# Designing a minibinder against an alphaproteobacterial amino acid-binding protein

The target is an amino acid-binding protein from Alphaproteobacteria, possibly just one domain of it. The site consists of helices and their adjoining loops, and the binder is an 81-residue miniprotein.

Target sequence: MAHEARIAISCPDRSGLISALTGHLFNMGADIGAASFAALSSTAEFTAFVQLPNDFSHDDVRISLAALPELAGAEISVTALSPTTTQAENAHGTHRIEVRGTDRPGLVARLTEAFADFGANIERMDCERVSSVSTEDYIIRIEAWIPTERAETCLAAVDNTAQSLGLSSRAETI

Starting binder: SLFSDNDDEYWRELFRRMKEKQERIKNRKGPKSAKAKASIKVLIHSYENGQSLRYNEKVLGEELLREIVDFVMSDNDELDD

Modelled complex:
């Protein structure tokens, strides 16, 4: 009987990391449901919801992953998942939004409040700094599920929030 | 590479040895025993799922795979736990 787990890994980013991770999970017979990977600067973050073979404990998974050379220095967490690994209906983004300008205290918090106020769900957010000769731009890229009936108003509120903080925004439907 | 793509006979023998070793060490305690048990379990599943020994070398790396194989093929079940 298979059982469900959440695997979370934080480690130094290096070549071959994702292939070693996913190859190892495949070798143990894990069925990967939802998963995400991001490399931020020199750190890699991996999260996956998996179904594991009945004879694999959470410790078996953690210990065998920790043995991989690509995961040297990693923090590995394997925890029971209740409920199932079924992806939620609103996990699919409806819009892609980009906000760009000078970084401000509370920028991300203010922007995410705007999405929340309209019942939108942020599925993915990436932030990066882009340096120029005289300035440093901050770019926030968001994929969000926004309720259809509120989408126009939600995006207007996001844009107003960005403008009030001196940033520009753009949005597209996916 | 430690192994060739056409080492099917060796991989089959290694699988047999892994099953035997797994049974012999199943009740051992300690961090090295835990690592050995988890690693052997992964390789057993890999064999049963049709993956090659070369694929496991790619995924695990030469040093880790050699460590596991040497332990499995040895008659010595002792680990410094």

Every structure and outcome here was computed, and none was measured.

On the target, one helix carries G23, H24, F26, N27 and M28, another carries D60, I63, S64 and A67, and a loop contributes D55 and F56. The starting binder, our first lead, faced this surface mainly with helix 2 (A38, K41, V42, H45, S46), supported by Q51 in a loop, helix 3 (Y55, N56, V59) and helix 4 (L64).

## Design 1: A38H, V42F, V59W

With A38H, V42F and V59W, the design ranked far worse than the start. Binder A38 had packed against target D60, I63 and S64, V42 against H24, N27, M28 and F56, and V59 against G23 and H24. No reliable pose emerged for the variant. Putting rings into these close-fitting spots probably overcrowded them.

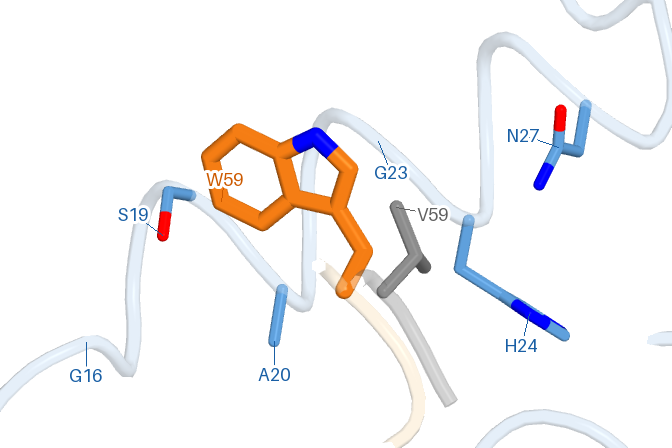
V59W overlaid on the earlier pose near target G23, H24 and N27, with the old side chain gray, the new one orange and target residues blue. The close-ups each come from a single predicted structure, whose polar contacts are dashed; a bond that most other predictions lack is treated as absent in the text.

## Design 2: A34R, A38I, S39F

The combination A34R, A38I and S39F ranked better and became the current lead. Binder A34 had only grazed target I63, whereas arginine packed against it, hydrogen-bonded to S57 and formed a salt bridge with D60. Binder I38 stayed against target D60 and I63. Binder S39 had lacked a stable partner, but phenylalanine reached target H24, S64 and A67.

Complementary charge and extra buried surface plausibly outweighed the contacts lost at binder H45, S46 and Y55, though no single mutation can take the credit.

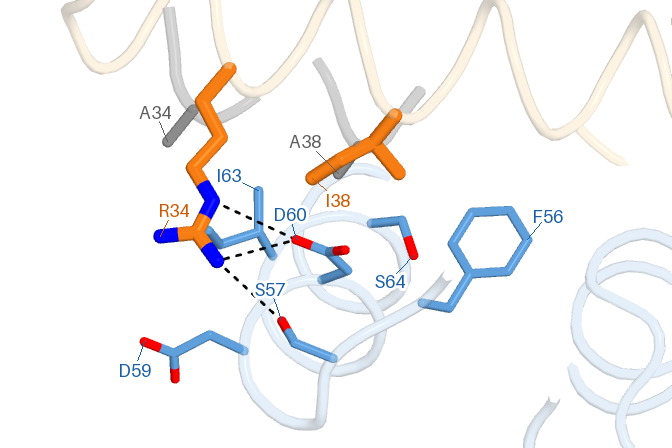
A38I and A34R beside target S57, D60, I63 and S64.

## Design 3: V59N, L64V

V59N and L64V together ranked far worse than the current lead. In helix 3, binder N59 kept valine's contact with target G23 but lost H24. In helix 4, the shorter V64 only brushed target A67, where leucine had packed. A polar amide and a shorter side chain probably weakened this hydrophobic flank.

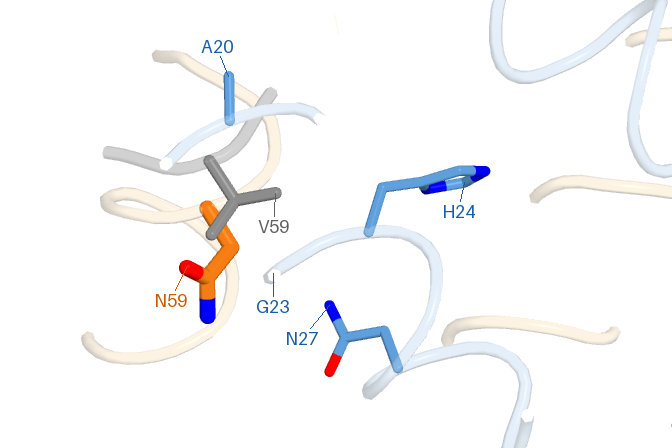
V59N near target A20, G23, H24 and N27.

## Design 4: R34K, I38L, Y55L

Introducing R34K, I38L and Y55L gave a far worse ranking. Binder R34 had engaged target S57, D60 and I63, I38 had rested on D60 and I63, and Y55 had been marginal. The variant had no dependable pose to inspect. Even conservative swaps change geometry: lysine lacks arginine's broad hydrogen-bonding group, and leucine branches farther from the backbone than isoleucine.

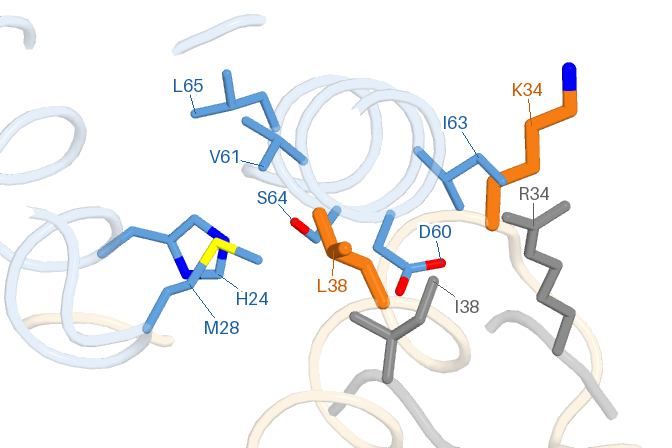
I38L and R34K overlaid on the earlier pose near target D60, I63 and S64.

## Design 5: K41R, L60F, G61S

The design carrying K41R, L60F and G61S ranked far worse. Binder K41 had hydrogen-bonded to the backbone of target D55 and packed on D55 and F56, but R41 lay against N27. Binder position 60, previously marginal, now met target I63 and A67, while S61 lost glycine's faint touch on P69. The binder had docked differently, so these changes probably reflect the whole rearrangement.

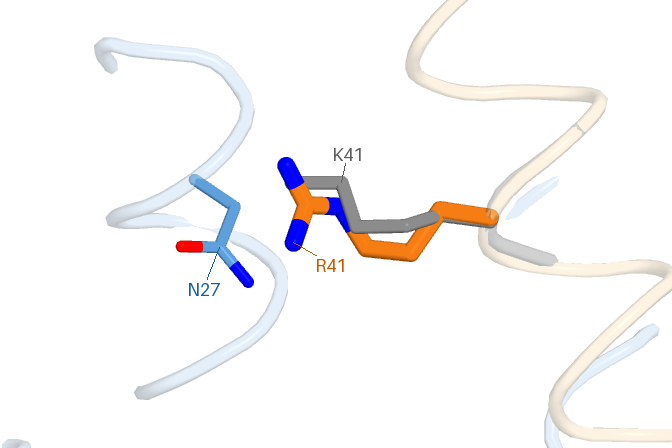
K41R near target N27, with the old binder overlaid on the new pose.

## Design 6: L60F, L64S

Pairing L60F with L64S also ranked far worse. Binder F60 packed against target H24, which leucine had only skimmed, but S64 had no lasting contact where leucine had covered target A67. The added ring apparently could not make up for the lost hydrophobic side chain, or was itself a poor fit.

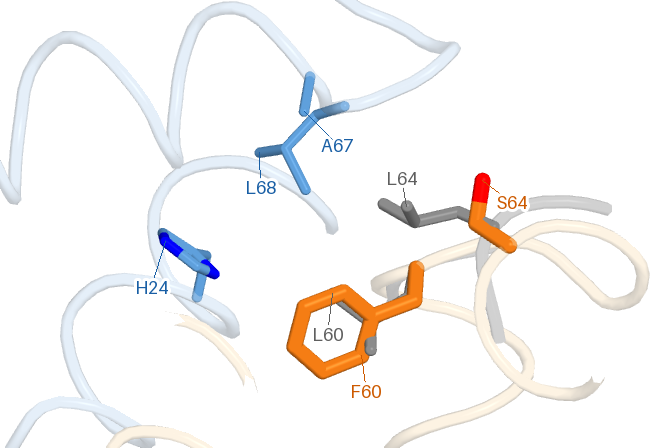
L60F and L64S near target H24, A67 and L68.

## Design 7: V42T, H45R

With V42T and H45R, the design ranked better and took over as the current lead. Threonine is shaped much like valine, and binder T42 kept the packing on target H24, N27, M28 and F56. Binder H45 had contacted only target N27. Arginine hydrogen-bonded to the backbones of N27 and M28, packed along N27 to G29 and formed a salt bridge with D55.

A long, positive side chain plausibly suits a spot where a helix end exposes carbonyls near an aspartate, although H45R was not tested alone. Elsewhere, binder I38 gained target F56, and S46 lost its hydrogen bond to N27.

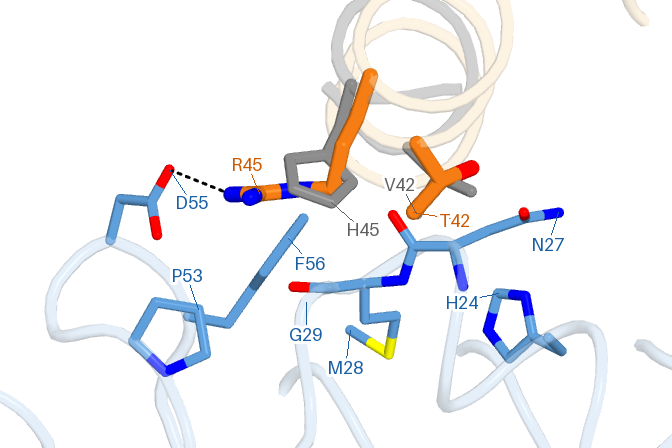
H45R and V42T among target H24, N27, M28, D55 and F56.

## Design 8: S46T, N56S, V59N

S46T, N56S and V59N produced a design that ranked far worse than the current lead. Binder S46 had been peripheral, but N56 had hydrogen-bonded to target N27 and V59 had covered G23 and H24. The variant could not be placed with confidence. Serine may be too short for that bond, and V59N again put a polar group at a packing position.

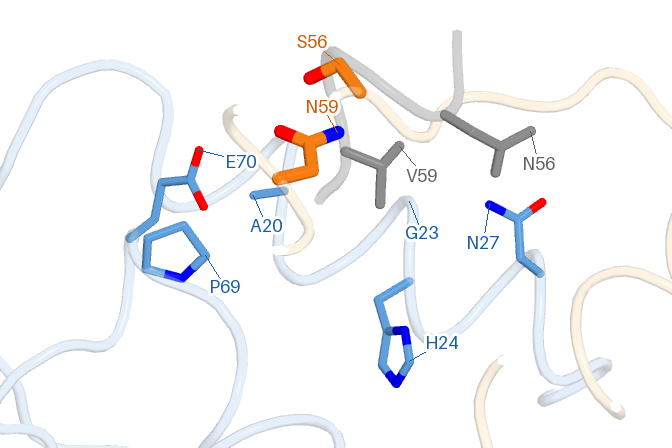
V59N and N56S near target G23, H24 and N27.

## Design 9: Y55K, L60I

Y55K with L60I left the ranking about the same, so neither was kept. Binder K55 lost tyrosine's glancing contacts with target G23, F26 and N27, while I60 packed on L68, which leucine had hardly reached. Both positions were peripheral in the current lead, which may explain the tolerance.

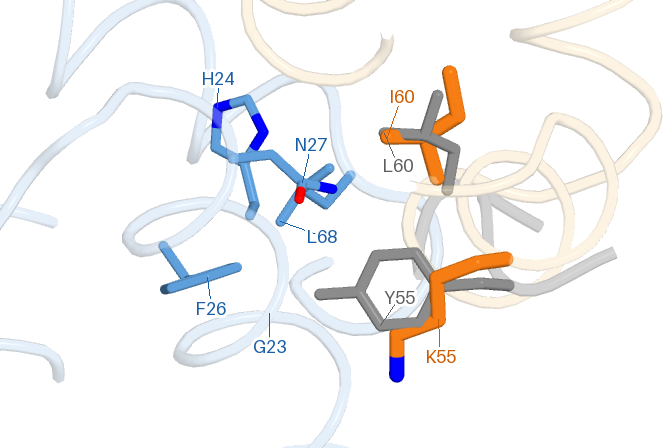
L60I and Y55K near target H24, F26, N27 and L68.

## Design 10: K41R, N56Y

Combining K41R and N56Y made the design rank far worse. Binder K41 had hydrogen-bonded to the backbone of target D55, and N56 to target N27. No trustworthy pose was found. Both replacements are bulkier and move the polar group, so either could have disrupted a bond.

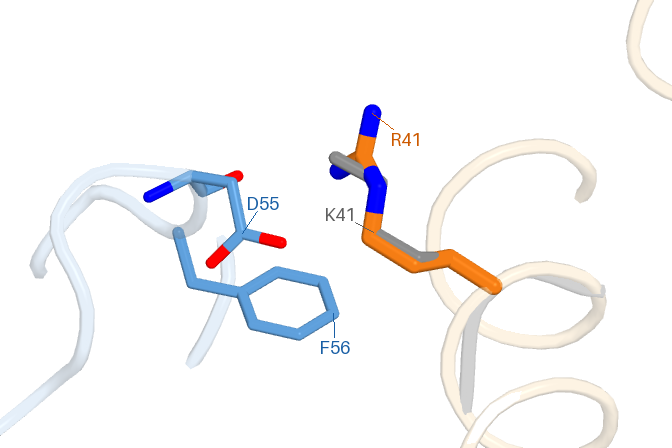
K41R overlaid on the earlier pose beside target D55 and F56.

## Design 11: R34H, I38R, K41R

For R34H, I38R and K41R, the ranking was far worse. Binder R34 had been pairing with target D59 and D60, I38 packing on F56, D60 and I63, and K41 holding the D55 backbone. With no convincing pose, the cause is uncertain. Histidine is shorter than arginine and mostly neutral, while arginine at 38 would bring charge to a largely hydrophobic patch.

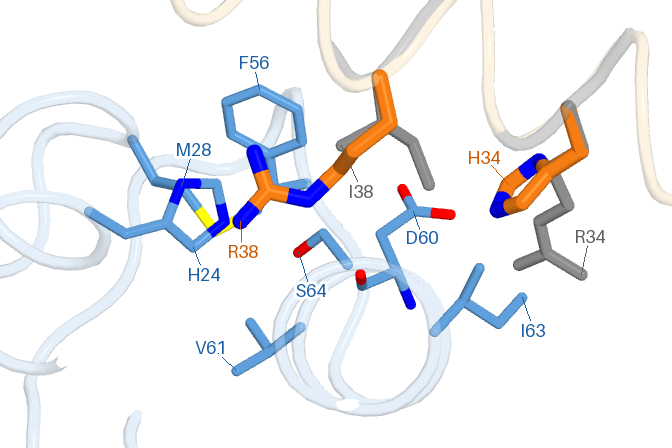
I38R and R34H overlaid on the earlier pose near target F56, D60 and I63.

## Design 12: S46A, Q51R, N56Q

The set S46A, Q51R and N56Q ranked better, making it the current lead. Binder A46 packed on target N27 and R51 on F26, where their predecessors had made only light contact. Binder Q56 preserved the hydrogen bond to target N27, and K35 gained I63, although T42 and R45 each shed some contacts.

Alanine favors helices, arginine can lie along an aromatic ring, and glutamine retains the amide. Any of these could have helped.

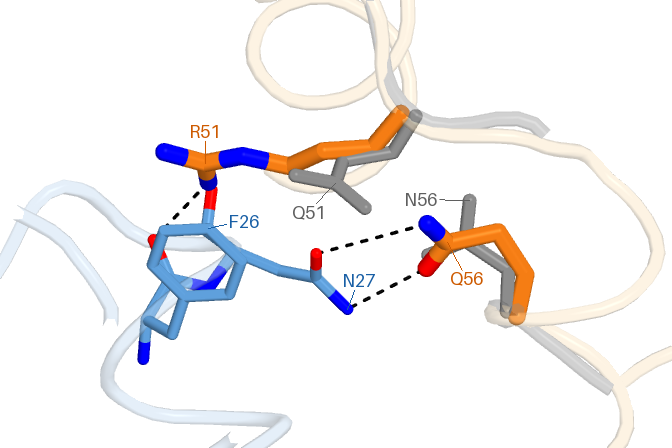
Q51R and N56Q beside target F26 and N27, with the old binder overlaid on the new pose.

## Design 13: F39S, R45H, R51Q

Reverting three positions through F39S, R45H and R51Q ranked far worse. Binder S39 lost the ring's packing on target H24, S64 and A67. Binder H45 still reached the target backbone, at N27, but lacked the salt bridge to D55, while Q51 stayed on F26. The contacts point toward positions 39 and 45 without separating them.

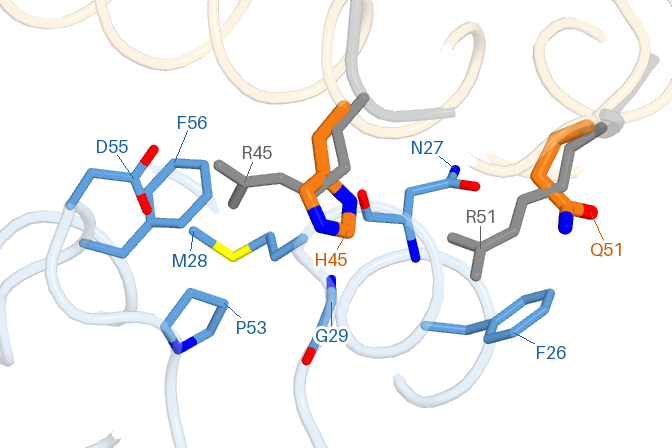
R45H and R51Q near target F26, N27, M28 and D55.

## Design 14: Q56R, L64F

Q56R plus L64F ranked far worse than the current lead. Binder R56 hydrogen-bonded to target H24 instead of N27, and F64 packed on A67 and P69 instead of L68 and P69. Binder V59 lost both target G23 and H24, suggesting that the larger side chains displaced helix 3. A new salt bridge from binder R51 to target E113 did not rescue the design.

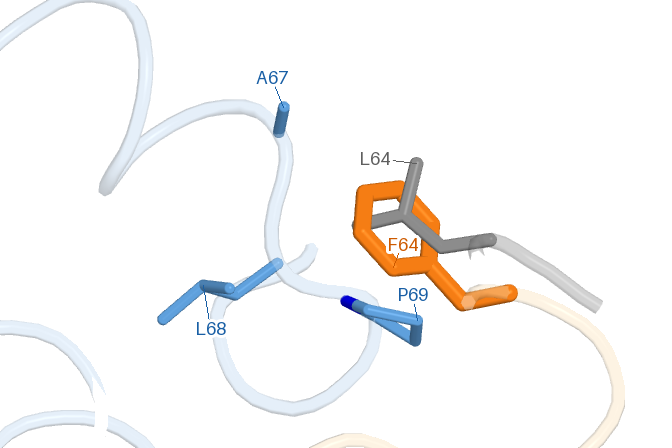
L64F beside target A67, L68 and P69.

## Design 15: K41W, Y55M, L64I

After K41W, Y55M and L64I, the design ranked far worse. Binder W41 packed on target M28, D55 and F56 but lacked lysine's hydrogen bond to the D55 backbone. Binder M55 kept target E113 but lost F26, and I64 moved from L68 and P69 to A67. The tryptophan's extra surface seemingly could not offset these changes.

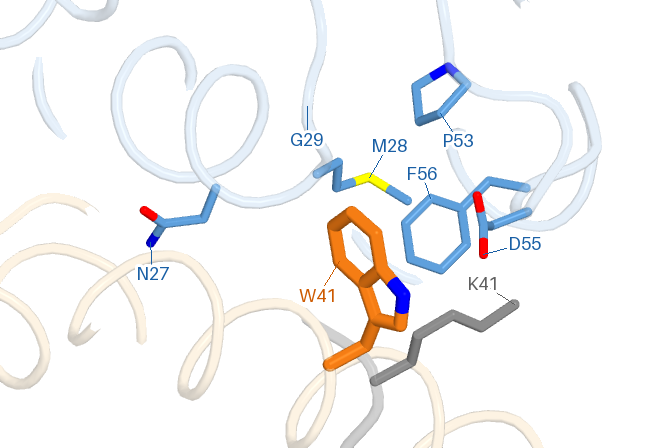
K41W near target M28, D55 and F56.

## Design 16: I38L, R51Q, Q56F

The mutations I38L, R51Q and Q56F ranked far worse as a group. Binder L38 retained target F56, D60 and I63, so its own contacts explain little. Binder Q51 only brushed target F26, and the phenylalanine at 56 packed on N27 but could not hydrogen-bond to it. Binder R34 also lost its bond to target S57. These polar losses may have mattered.

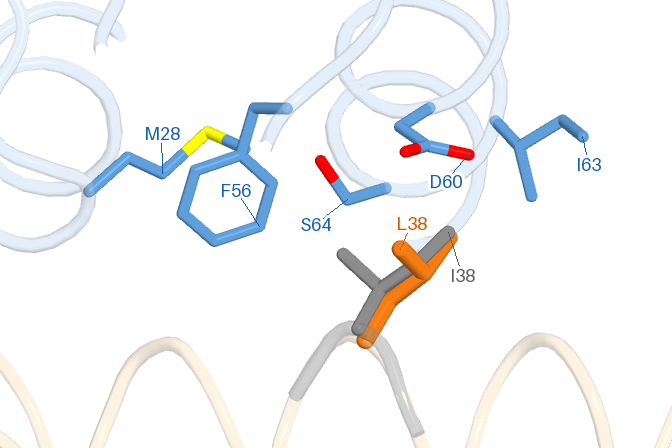
I38L near target F56, D60 and I63.

## The resulting binder

Design 12 was the best overall and ranked far better than the start, with a confidently predicted interface. It carried A34R, A38I, S39F, V42T, H45R, S46A, Q51R and N56Q.

Final sequence: SLFSDNDDEYWRELFRRMKEKQERIKNRKGPKSRKAKIFIKTLIRAYENGRSLRYQEKVLGEELLREIVDFVMSDNDELDD

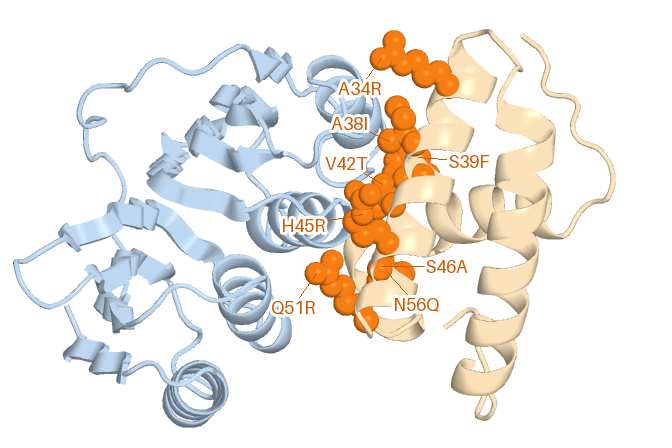
The final complex, with the target pale blue, the binder pale orange and side chains that differ from the start as orange spheres.

## What this target wants from a binder

Because mutations always came in groups, these preferences are inferences. The predictions favor a binder helix 2 with a well-packed center: isoleucine at 38 against target F56, D60 and I63, phenylalanine at 39 against H24, S64 and A67, and compact threonine or valine at 42. Around that center they favor positive side chains: binder R34 for target S57 and D60, K41 for the D55 backbone, and R45 for the D55 side chain and M28 backbone.

On the flank, they favor an amide at binder position 56 to hydrogen-bond with target N27, valine at 59 over G23 and H24, and leucine at 64 near L68 and P69. Binder A46 and R51 suit target N27 and F26, while positions 55 and 60 showed some tolerance.

The predictions argue against crowding binder positions 38, 42 and 59, shrinking F39, or putting polar residues at 59 and 64. Similar-looking swaps also deserve caution, since every design containing K41R, I38L or a replacement for L64 ranked far worse.